# Editing a minibinder against an immunoglobulin V-set domain

Our target is an immunoglobulin V-set domain-containing protein from Boreoeutheria.

Target sequence: MRVNVGGHVRKFFVFDCCFTLSIPRILKGTMGGTLVIECRYSVGEEGHRKFWCRGPSWTDCVRVIEAAPMEGQEVRRGRVTLRDNPREHLFHVITEDLEEGDADIYWCGVER

Starting binder: DEAFRLAKGMLETERELARAVKSPEGTDEEIERLLRRLEEYAKQMEKWFRENGITDPDVIEAEMRELYRRLKQ

Every structure and binding outcome here is computed rather than measured.

## A18S and Y68N

In the binder's first helix, A18 rests against target P56 and I105; in its third, Y68 lies on target W58 and T59. With A18S and Y68N in place, the binder appears in the model to outbind the starting design, and becomes our incumbent. Serine keeps alanine's contacts and adds a hydrogen bond to target D104, while asparagine retains T59. A small hydroxyl plausibly suits the nearby acid, though either edit could be responsible.

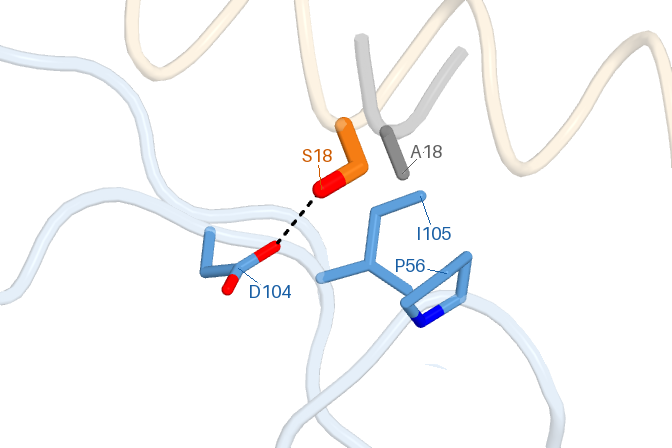
A18S near target P56, D104 and I105, with the old side chain gray, the new one orange and target residues blue. The close-ups each come from a single predicted structure, whose polar contacts are dashed; the description keeps to bonds found in a majority of the models.

## L38F, E39R and N68T

On helix 2, L38 touches target F15 and E39 touches target I23, while helix 3's N68 meets target T59. The predicted effect of these edits on binding, judged against the incumbent, is a reduction. Phenylalanine adds target T20 and arginine keeps I23, but threonine only grazes the target's S57–T59 loop, perhaps lacking the reach.

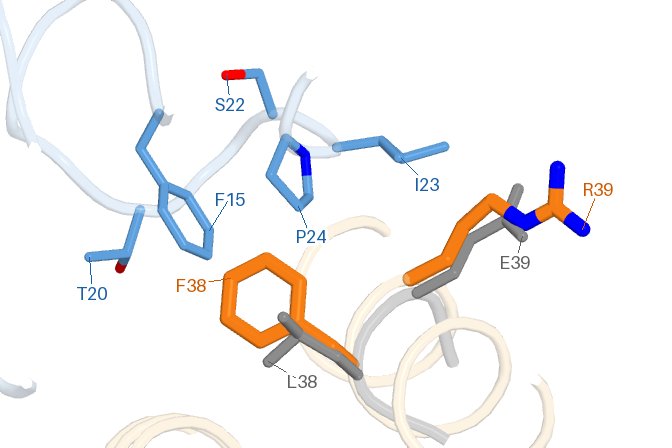
L38F and E39R beside target F15, T20 and I23.

## S18L and N68Y

Now we replace the serine bonded to target D104 and the asparagine touching target T59. This variant is predicted to associate far less readily than the incumbent. Tyrosine lies on target W58; leucine cannot make serine's hydrogen bond, and neighboring binder residues lose target P56 and S57. Extra bulk may be pushing helix 1 away.

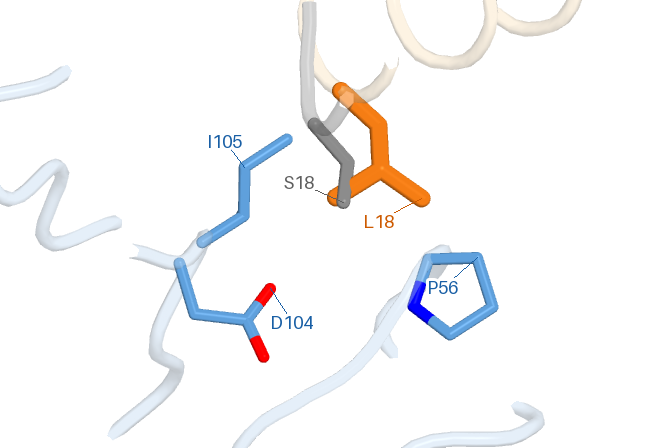
S18L among target P56, D104 and I105.

## E39I, E46I and N68Y

Binder E39, E46 and N68 touch target I23, L21 and T59, respectively. With these edits in place, the modelled binder falls far short of the incumbent. Its pose shifts: I39 makes only glancing contact, I46 meets target F19, and binder L17 loses target F13. Tyrosine keeps T59, and we cannot tell which edit drives the movement.

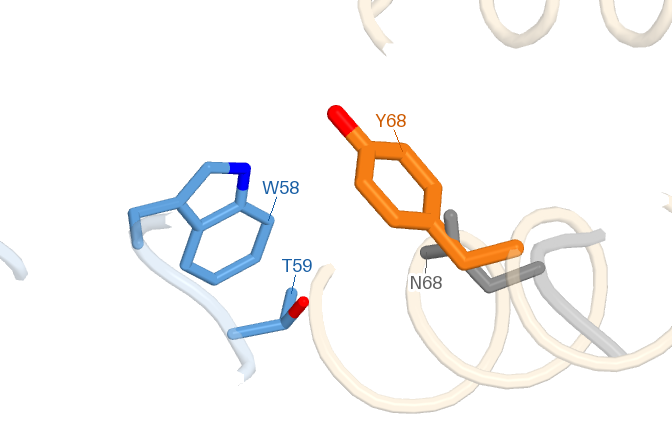
N68Y near target W58 and T59, with the old binder laid onto the new pose.

## L17F, S23V and D58N

L17, on helix 1, sits against target F13 and I105. Loop residue S23 brushes target R10, and helix 3's D58 forms a salt bridge with target R112. The computed effect on binding is a large reduction. Valine remains peripheral, and asparagine trades the bridge for a hydrogen bond. Phenylalanine adds target P24, but neighboring binder residues lose target P56 and A103, suggesting crowding.

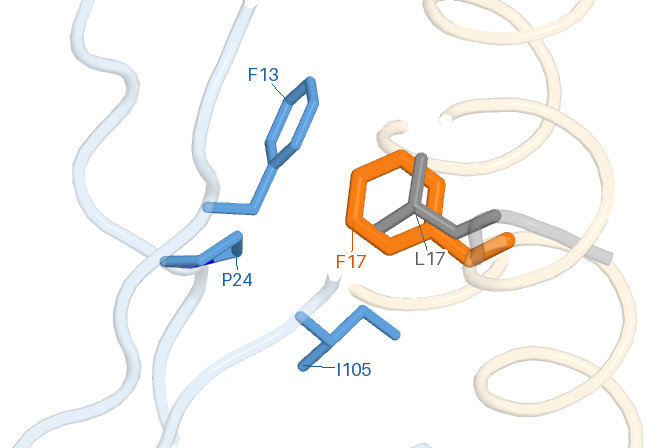
L17F beside target F13, P24 and I105.

## R15I and L35F

R15, on helix 1, leans on target P56; L35, on helix 2, touches target F13 and P24. This variant is predicted to associate more readily than the incumbent, so both edits carry forward. Isoleucine keeps P56, and phenylalanine extends to target I26, although some contacts with target L21 and C18 disappear. Both new side chains plausibly suit their nonpolar partners.

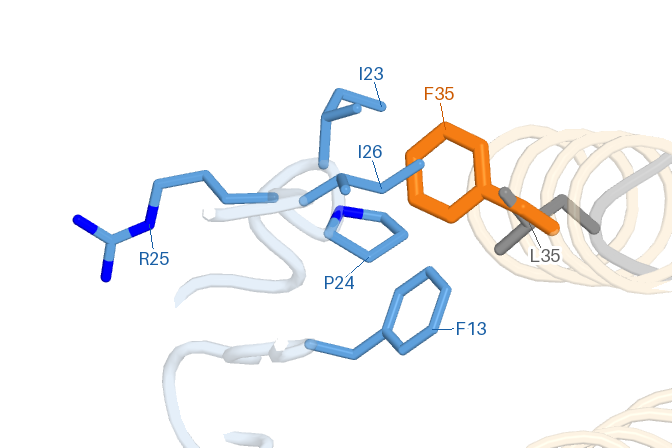
L35F with target F13, P24 and I26.

## D28A and K43D

Both positions lie on helix 2, where D28 forms a salt bridge with target K11 and K43 touches target I23. With these edits in place, the binder is expected to underperform the incumbent badly. Alanine hardly reaches K11, and aspartate finds no stable partner. Losing the charge pair is a likely cost, though K43D may contribute.

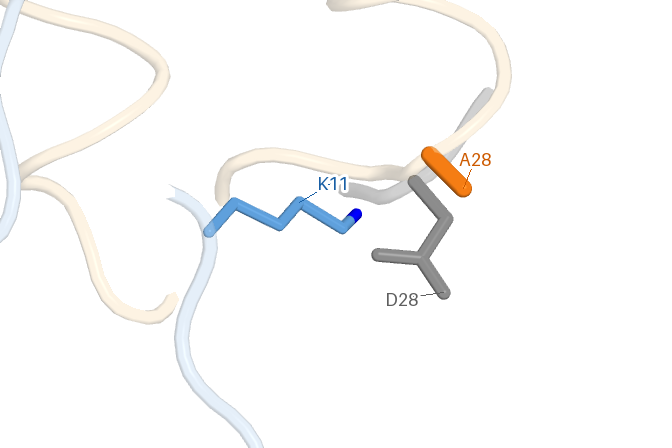
D28A opposite target K11.

## S18K, F35Y and E61V

Binder S18 bonds to target D104, F35 covers target F13, P24 and I26, and helix 3's E61 touches target F19. The predicted effect on binding is a steep reduction. No reliable arrangement of the complex emerges, so we have no new contacts to read. Lysine might crowd helix 1, or tyrosine might bury an unpaired hydroxyl.

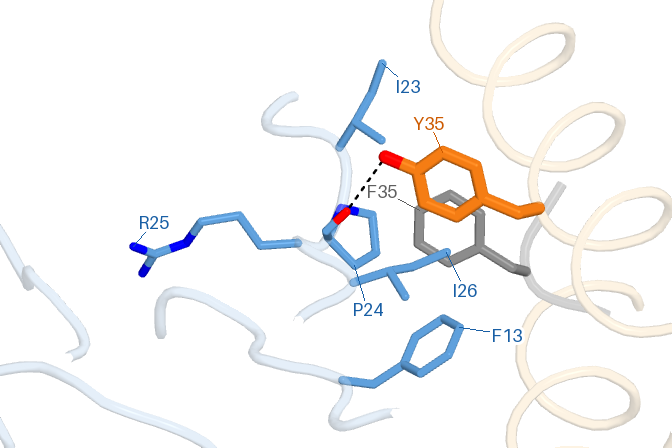
F35Y with target F13, P24 and I26.

## L17N, F35Y and R65Q

Binder L17 and F35 share target F13, while R65, on helix 3, lies against target W58. This variant is predicted to associate much less readily than the incumbent. The model cannot place it with confidence. Adding polar groups around F13 probably hurts, but tyrosine has not been tried alone.

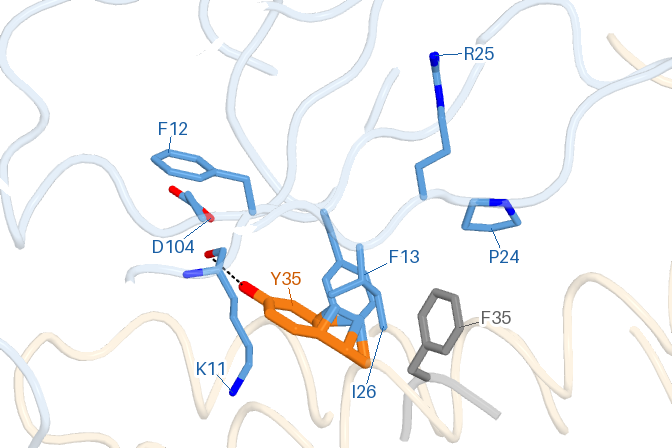
F35Y near target F13, P24, R25 and I26.

## S18R, E46D and F49L

We return to S18, beside target P56, D104 and I105, along with helix 2's E46 and F49, both touching target L21. With these edits in place, the modelled binder underperforms the incumbent. Arginine gains a salt bridge to D104, yet binder L11, E14 and I15 lose contacts with the target's P56–S57 stretch. The shorter D46 and L49 scarcely reach L21. One new charge pair apparently cannot repay the lost packing.

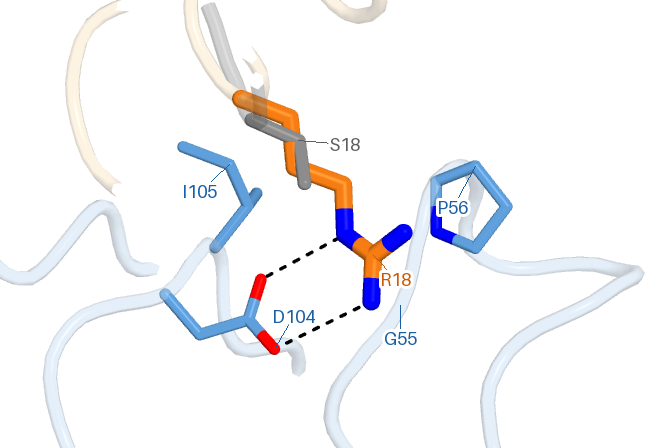
S18R among target G55, P56, D104 and I105.

## P57V, E61D and R65L

Along helix 3, P57 grazes target F19, E61 rests on it, and R65 meets target W58. The computed effect on binding is a reduction. Valine engages F19 and leucine keeps W58, but aspartate leaves F19 and only brushes target C18. Shortening position 61 may cost something; with gains elsewhere, the contacts give no clear explanation.

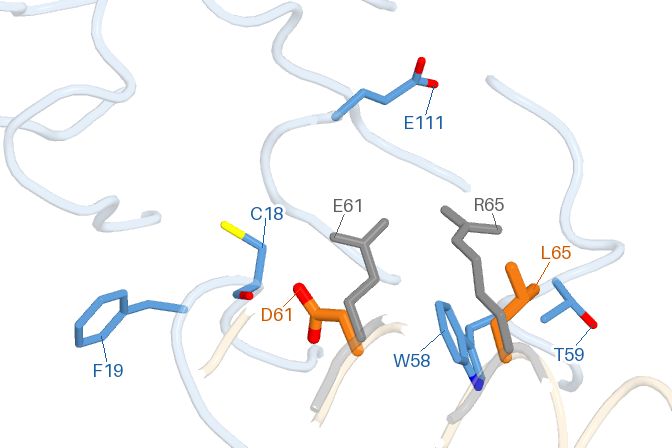
E61D and R65L near target C18, F19 and W58.

## E39R and N68Q

Binder E39 touches target I23, and N68 now touches both target W58 and T59. This variant is predicted to associate less readily than the incumbent. The replacements keep all those partners, so the contacts do not explain the decline.

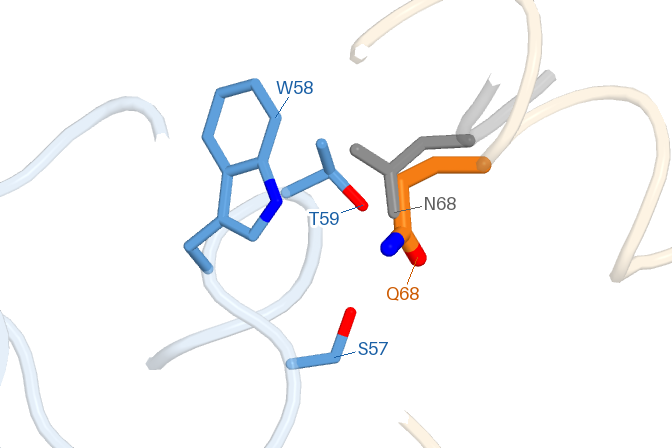
N68Q beside target S57, W58 and T59.

## E39I and I60L

Here E39, against target I23, changes together with helix 3's I60, against target L21. With these edits in place, the binder appears in the model to trail the incumbent. Isoleucine keeps I23, while leucine switches to target F19. Stripping charge from position 39 could matter, but the contacts leave the cause open.

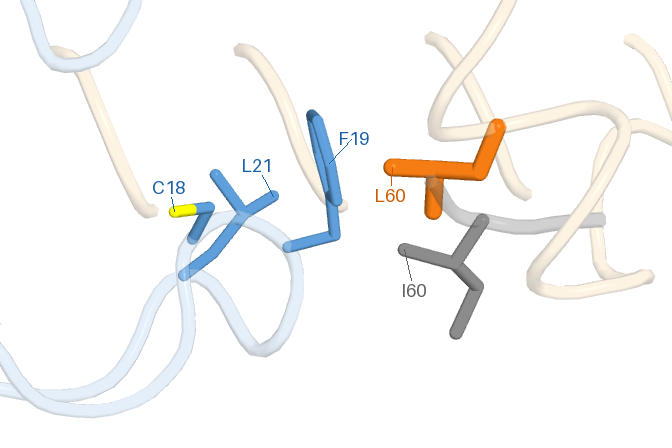
I60L near target C18, F19 and L21.

## E14H, L17R and E46D

On helix 1, E14 touches target P56 and W107, and L17 touches target F13 and I105; helix 2's E46 meets target L21. The predicted effect on binding is a large reduction, and no trustworthy pose remains. Forcing arginine's charge between two hydrophobic residues is a reasonable suspect.

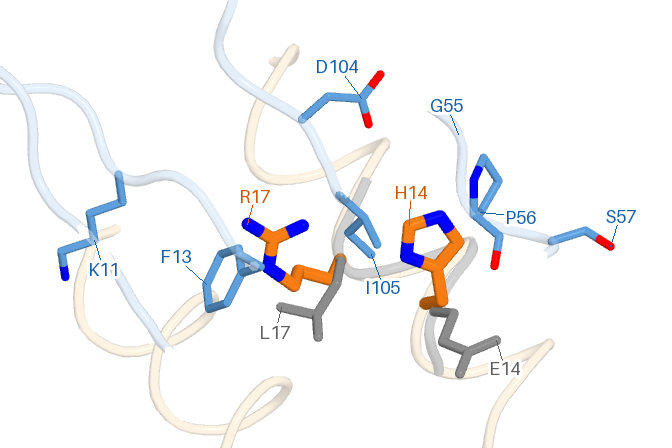
E14H and L17R near target F13, P56 and I105, with the variant laid onto the earlier design's pose.

## I15P and K22S

Both positions are in helix 1: I15 lies on target P56, and K22 forms a salt bridge with target D104. This variant is expected to associate less readily than the incumbent. Proline keeps P56, but serine loses the bridge, and other contacts with the target's P56–T59 loop slip. Proline may also distort the helix, since it lacks a backbone hydrogen-bond donor.

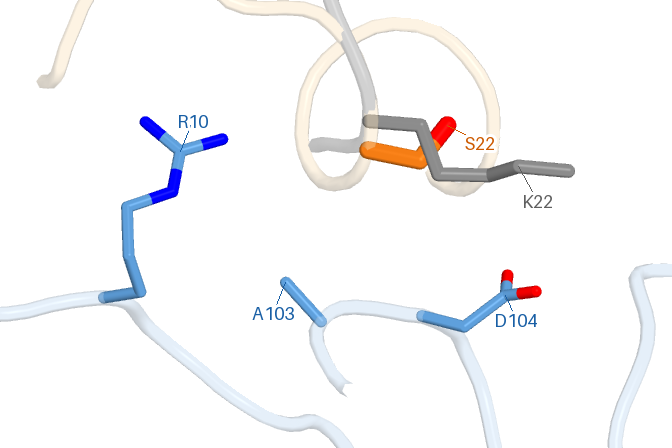
K22S near target A103 and D104.

## D58T and R65H

In this incumbent, binder D58 has no stable partner, and R65 lies against target W58. With these edits in place, the modelled binder roughly matches the incumbent, which we keep. Threonine is equally unengaged and histidine preserves W58, which probably explains the tolerance.

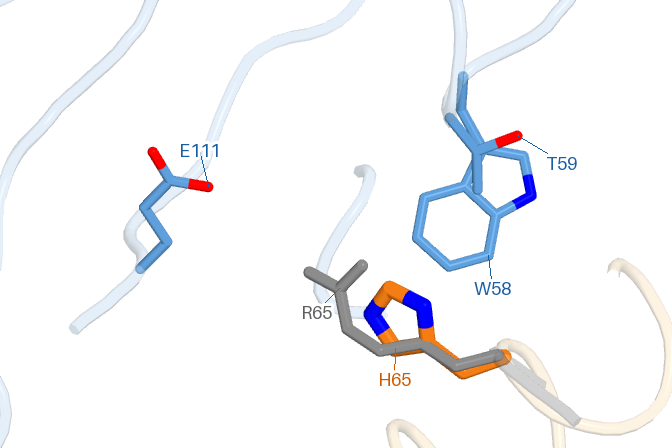
R65H with target W58, T59 and E111.

## M45L and E46K

On helix 2, M45 skims target L21 and E46 rests against it. The predicted effect on binding is about neutral, so the incumbent stays. Both replacements contact L21. Tolerating a charge reversal suggests that position 46 meets this leucine mainly through its carbon chain.

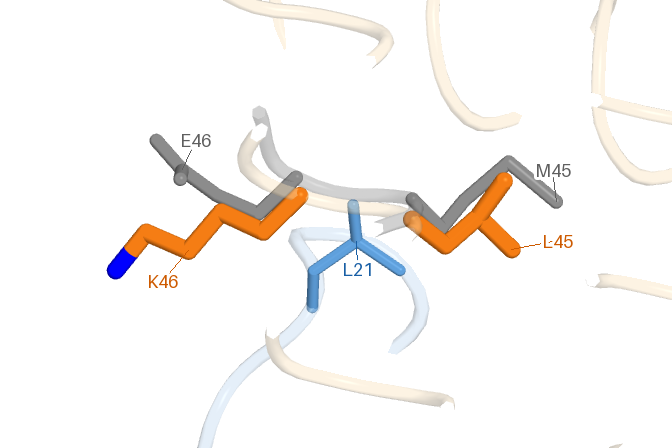
E46K and M45L beside target L21.

## E14S, L38F and E61W

This trial spans all three helices: E14 touches target P56 and W107, L38 touches target F15, and E61 touches target F19. The variant is predicted to associate more readily than the incumbent, and replaces it. Serine hydrogen-bonds to P56's backbone, while phenylalanine spans target F15, P24 and W107. Tryptophan reaches target C17, F51 and W58 and hydrogen-bonds to target E111. Binder A7 and M10 also join W58.

The smaller serine may leave room for phenylalanine near W107, but L38F also appeared in a losing variant, and no edit here is isolated.

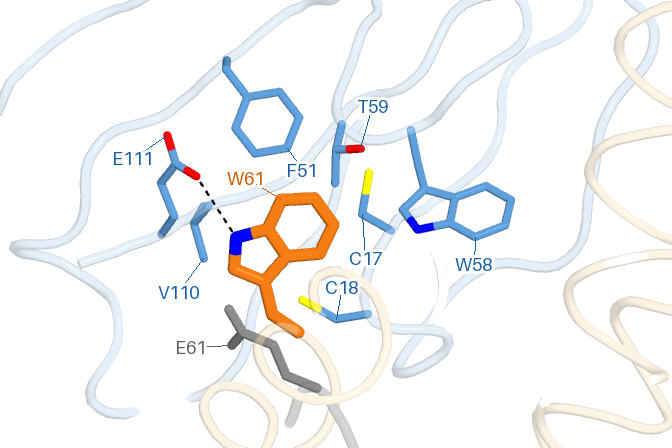
E61W among target C17, F51, W58 and E111.

## What the predictions favor

That design is our overall best, predicted to bind far better than the start, with a confidently modelled interface. It carries E14S, R15I, A18S, L35F, L38F, E61W and Y68N.

Final binder: DEAFRLAKGMLETSIELSRAVKSPEGTDEEIERLFRRFEEYAKQMEKWFRENGITDPDVIWAEMRELNRRLKQ

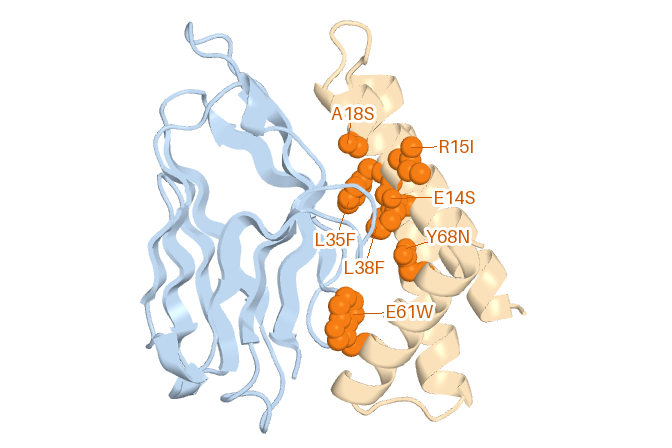
The final complex, with the target pale blue, the binder pale orange and side chains that differ from the start as orange spheres.

Most edits traveled in groups, so these preferences are inferences. The predictions favor hydrophobic cover for target F13, F15, P24, I26 and I105, supplied by binder L17, F35 and F38. At binder position 61, they favor a large aromatic that can also donate a hydrogen bond to target E111.

Around target P56 and D104, they favor small hydroxyl side chains at binder positions 14 and 18, with nonpolar I15 alongside. Binder N68 suits the target's S57–T59 loop, hydrogen-bonding to both ends in the final model. Salt bridges from binder K22 to target D104 and binder D28 to target K11 look worth keeping.

The predictions discourage bulk at binder position 18, polar or larger residues at 17, tyrosine at 35, proline at 15 and shorter side chains at 61. Every variant replacing binder E39 also fares worse, though its contacts do not say why.